# Replacements in a minibinder against Cmr5

The target is the CRISPR type III-B/RAMP module-associated protein Cmr5 from Chloroflexota.

Target sequence: MKTIEQELAKQVYDRVETFAEAHPVKDCPERKKYGGLAHKLPILVRTAGLAEALAFAQSRKKDEHRDKMLDDLAQALGKTDRNALADASRRAGLQEYVRLTRRTMLALKWFKRFAQSVLEVEATDEGDERGGS

Starting binder sequence: GEMKEENREEFEEIVEEFIAQVRYFKETEGNEEADEILEELEEVGADGDPEALLKVLEKFPKFSGDSREVYKVVTRIILFIDDVEEEEEASQ

Every structure and binding outcome described here comes from computation, and none has been measured.

## 1. E39R

E39R is likely a wash for binding. The replacement turns a negative side chain in the binder's second helix into a positive one. The starting design has no reliably predicted position on the target, and the variant has none either, so no contacts can be assigned to either residue. The starting sequence remains the working design, the best so far and the basis for the next step.

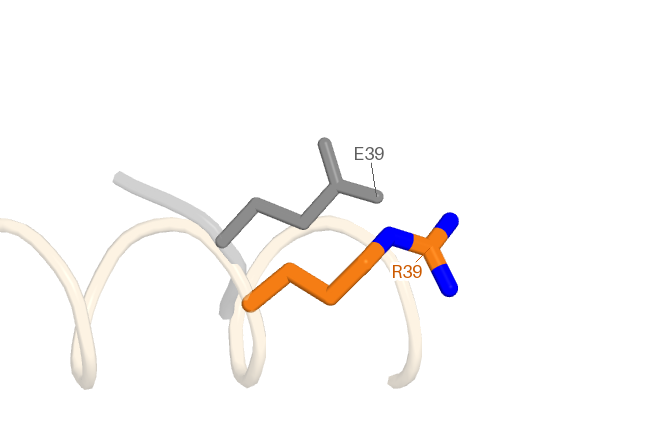
Close-up of E39R, with the old side chain in gray and the new one in orange; target residues, blue in these close-ups, are too distant to be drawn here. Here and below, any dashes link polar atoms that lie close in one sampled model; the discussion ignores those that don't recur across predictions.

## 2. L79P

L79P is predicted to weaken affinity for the target. Position 79 lies in the binder's fourth helix, and the placement of the binder is uncertain with either residue. Proline lacks the backbone NH that a helical hydrogen bond requires, so distortion of the helix is a plausible cause. The replacement is dropped.

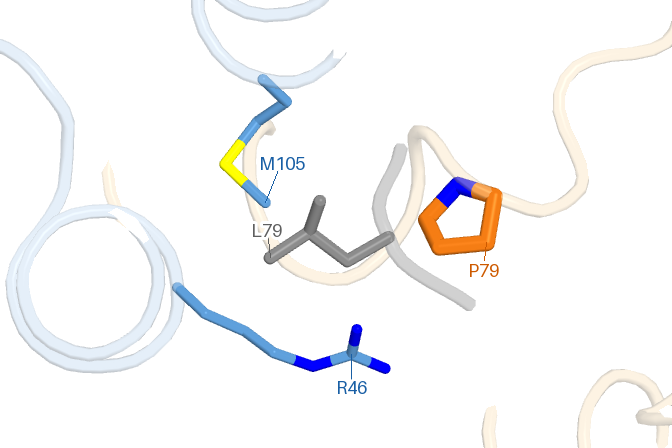
Close-up of L79P with target residues R46 and M105.

## 3. D66E

With D66E in place, modelled binding is about the same as for the working design. This binder loop residue keeps its negative charge and grows by a methylene group. The added reach does not bring a dependable binding mode, and D66 stays.

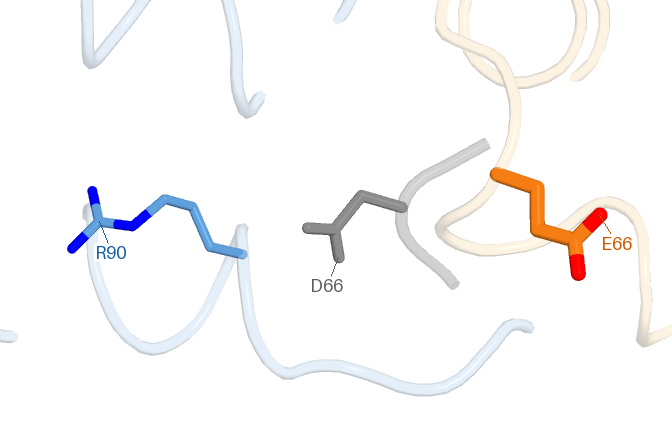
Close-up of D66E with target residue R90.

## 4. D83P

Against the working design, D83P computes as negative for binding. Neither version settles into a trustworthy pose, so the loss cannot be traced to a contact. As in step 2, a proline enters the fourth helix and may disturb its backbone, and here it also removes a charge. D83 is kept.

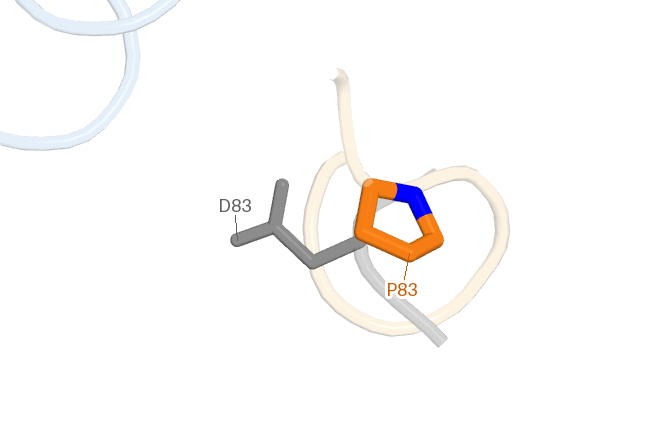
Close-up of D83P, with the old binder superposed on the new pose and no target residue near enough to be drawn.

## 5. K72L

K72L likely makes no real difference to binding. A long, positive side chain in the binder's fourth helix becomes a shorter, hydrophobic one. Leucine suits a helix and could cover a nonpolar patch, but the complex remains too uncertain to show such a contact. The working design is unchanged.

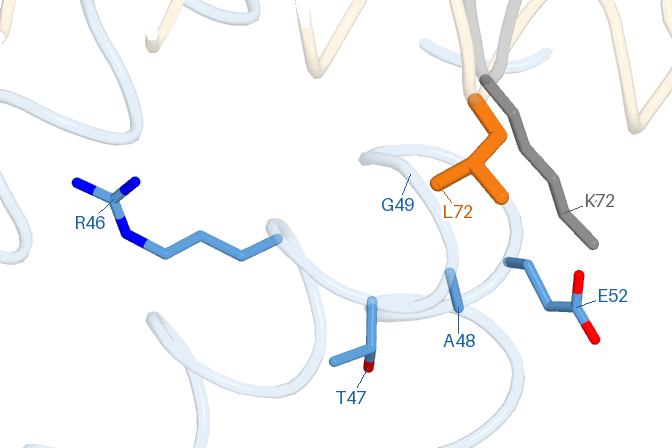
Close-up of K72L with target residues R46, T47, A48, G49 and E52.

## 6. L79Y

L79Y leaves predicted affinity roughly as it is. Tyrosine brings an aromatic ring and a hydroxyl group, yet the binder still finds no well-defined site. Unlike proline, it preserves the helical backbone hydrogen bonds, which may explain why it is tolerated. Extra bulk alone does not appear to help here, and the replacement is not retained.

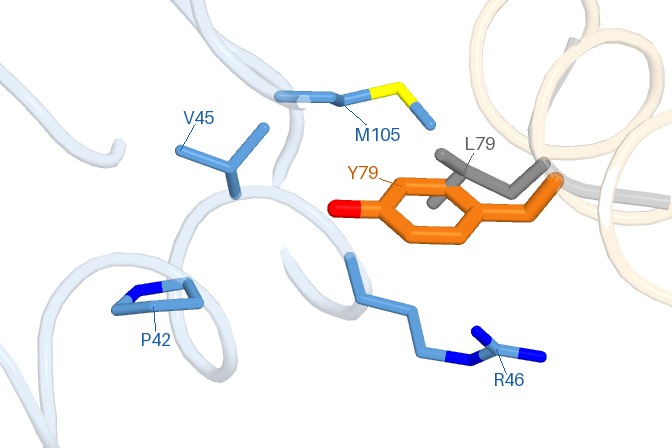
Close-up of L79Y with target residues P42, V45, R46 and M105.

## 7. Y71W

With Y71W in place, binding is expected to be about level with that of the working design. The pose is unresolved with tyrosine, whereas the tryptophan, in the binder's fourth helix, rests against target L94 and Y97. A broad indole ring is a reasonable partner for these aliphatic and aromatic side chains. The contacts bring no clear overall gain, however, and Y71 stays.

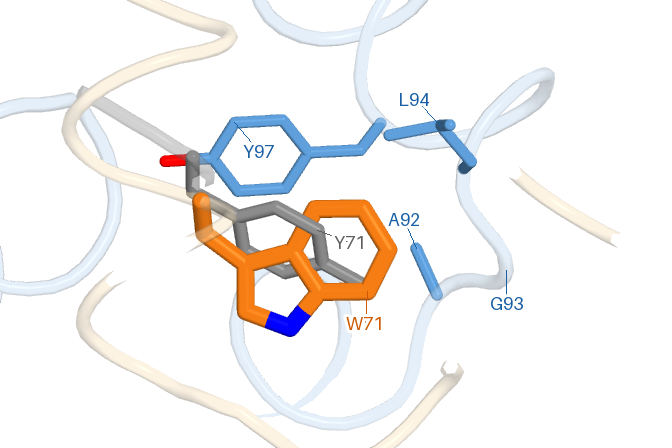
Close-up of Y71W with target residues A92, G93, L94 and Y97.

## 8. L79M

The computed outcome for L79M is positive for binding. The leucine version has no dependable pose, but M79 lies against target R46 and M105. Methionine is unbranched and flexible, and it can plausibly follow both the aliphatic stem of the arginine and the target's own methionine. Branched leucine and the rigid ring of tyrosine may fit this surface less well. L79M enters the working design.

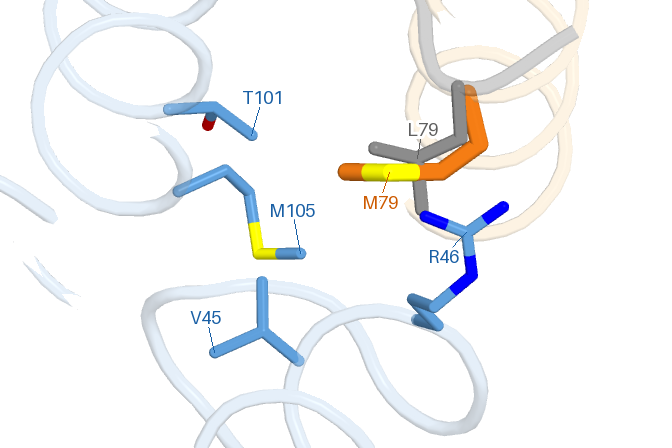
Close-up of L79M with target residues V45, R46, T101 and M105.

## 9. K72R+F80L

K72R+F80L is likely an improvement in binding. Both positions are in the binder's fourth helix. K72 only grazes target A48, R72 makes no persistent target contact, and position 80 makes none as either phenylalanine or leucine.

The interface shifts elsewhere. Binder Y71 gains a hydrogen bond to the backbone of target A92, while binder R68 and T75 lose their packing against target E52 and R46, respectively. The pair may act indirectly, by adjusting how the helix sits, but neither replacement is tested alone and the gain cannot be assigned to one of them. Both are carried forward.

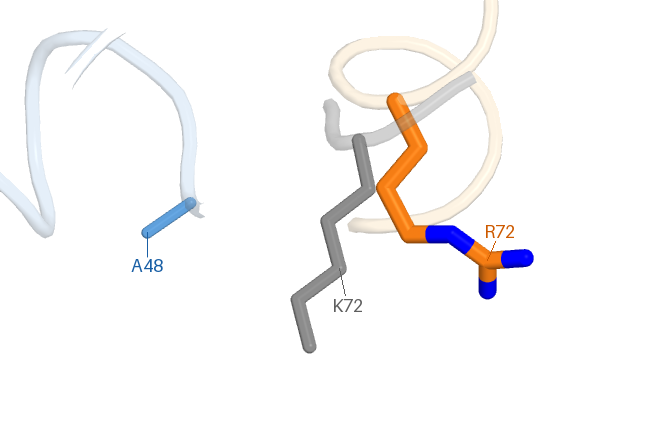
Close-up of K72R with target residue A48.

## 10. D82W

D82W is predicted to improve affinity for the target. The short, charged aspartate in the binder's fourth helix only brushes target R46 and M105. Tryptophan reaches across target M105, L106 and K109. The methionine, the leucine and the hydrocarbon stem of the lysine form a largely nonpolar surface, and covering it with a large ring probably accounts for the gain. W82 joins the working design, about one helical turn from M79.

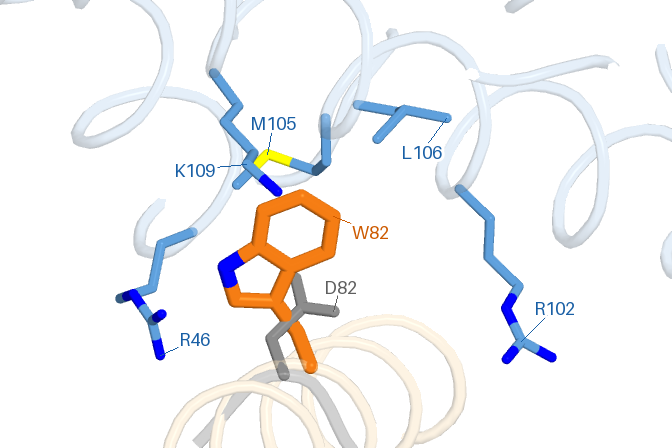
Close-up of D82W with target residues R46, R102, M105, L106 and K109.

## 11. P61M

With P61M in place, modelled binding is far weaker than for the working design. Proline and methionine at this binder loop position both contact target L94, and binder E58 gains packing against the same leucine. These contacts do not explain the large loss. One possibility is that proline's constrained backbone holds the loop before the fourth helix in a useful shape, which methionine cannot maintain. P61 is kept.

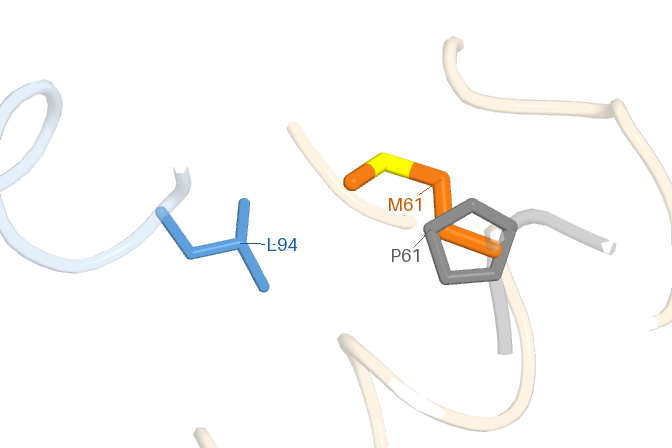
Close-up of P61M with target residue L94, with the old binder superposed on the new pose.

## 12. M79L

Computed against the working design, M79L is strongly negative for binding. Leucine, the original residue, contacts target R46 and M105 just as methionine does, so the identity of the partners does not account for the difference. The result agrees with step 8 and suggests that the closeness of the fit matters, even between hydrophobic side chains of similar size. M79 stays.

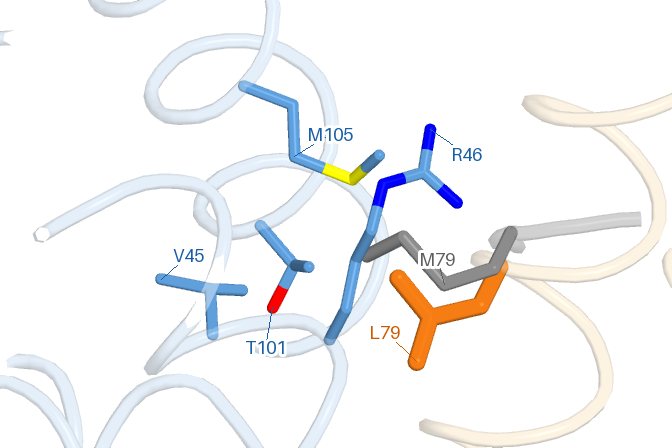
Close-up of M79L with target residues V45, R46, T101 and M105.

## 13. F18L

F18L is likely a gain for binding. Position 18 is in the binder's first helix and has no lasting contact with the target before or after the replacement. The only contact change noted is that binder V70 stops packing against target L94, which does not explain an improvement. The smaller side chain may let the binder's helices settle together differently, but this is conjecture. F18L is carried forward.

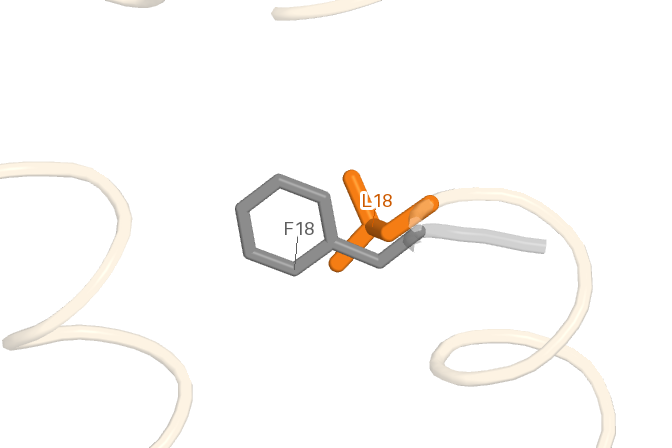
Close-up of F18L, with no target residue near enough to be drawn.

## 14. W82D

W82D lowers predicted affinity for the target. The tryptophan's packing against target M105, L106 and K109 gives way to a marginal contact between aspartate and M105. This reverses step 10 in a design that now includes L18, and it supports the same reading: the patch seems to favor a broad nonpolar side chain over a small charged one, even with a lysine nearby. W82 is retained.

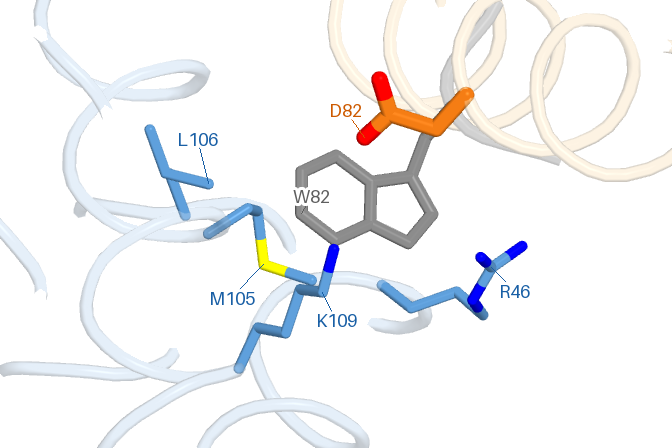
Close-up of W82D with target residues R46, M105, L106 and K109.

## 15. P61M+I78F

With P61M+I78F in place, binding is expected to be much weaker than for the working design. In the binder's loop, P61 now has no stable target contact, while M61 reaches target L94. In the fourth helix, I78 sits against target V98, T101 and R102, whereas F78 keeps T101 and R102 but loses V98.

Elsewhere, binder E58 gains a hydrogen bond to target Q95. Binder E51 loses its salt bridge with target R102, and binder L54 and W82 lose their packing against target V98 and K109, respectively. The larger phenylalanine may push the surfaces apart, but P61M alone causes a large predicted loss in step 11, so the effect of I78F cannot be separated. Neither replacement is kept.

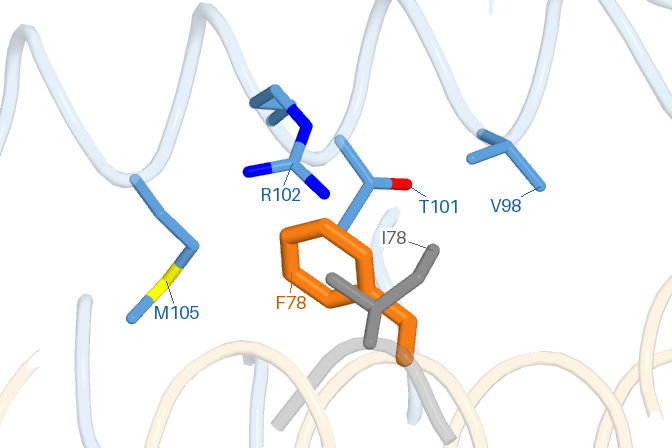
Close-up of I78F with target residues V98, T101, R102 and M105.

## 16. M79L

M79L again computes as strongly negative for binding, this time in the design carrying L18. Methionine contacts target R46 and M105, while the leucine variant no longer has a reliable pose at all. The other accepted replacements evidently do not compensate for this change, and M79 stays.

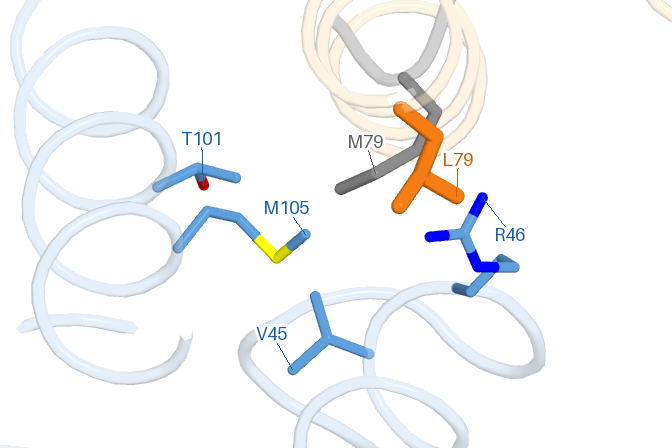
Close-up of M79L with target residues V45, R46, T101 and M105.

## The best design

The best design emerges at step 13 and carries F18L+K72R+L79M+F80L+D82W. It is predicted to bind far better than the starting design, and its interface is modelled with confidence.

Final binder sequence: GEMKEENREEFEEIVEELIAQVRYFKETEGNEEADEILEELEEVGADGDPEALLKVLEKFPKFSGDSREVYRVVTRIIMLIWDVEEEEEASQ

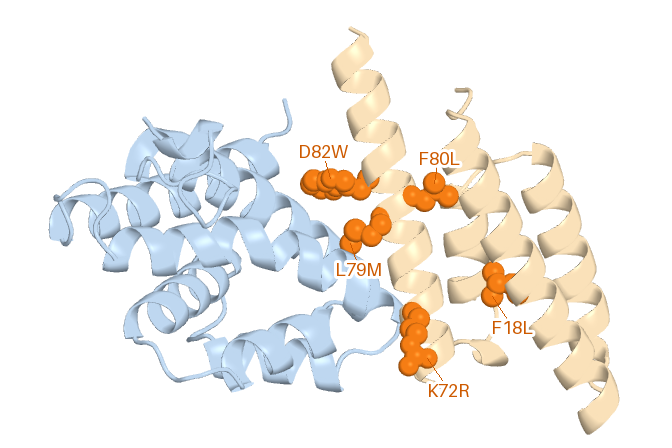
The whole final complex, with the target in pale blue, the binder in pale orange and the side chains that differ from the start as orange spheres.

## What the predictions favor against Cmr5

The predictions favor a helix that lays nonpolar side chains along a mostly helical site on the target. In the binder's fourth helix, V74 meets target L94, T75 lies against G49, and I78 covers V98, T101 and R102. From the third helix, L54 adds packing against target V98 and E58 against Q95. The clearest preferences are for flexible methionine at binder position 79, against target R46 and M105, and broad tryptophan at 82, over target M105, L106 and K109.

Complementary charges flank this packing. Binder E51 and E85 form salt bridges with target R102, D83 with R46, and E86 with K109, while binder R68 pairs with target E52. These pairs suggest acidic side chains facing the target's basic residues and a basic one facing E52, although none is tested alone in the final design.

The models also favor L18 and the combination of R72 and L80, none of which holds a steady target contact. They disfavor proline at 79 or 83, leucine in place of M79, aspartate in place of W82, and methionine in place of P61. Tyrosine at 79 offers no predicted gain over leucine, and phenylalanine at 78 remains unproven.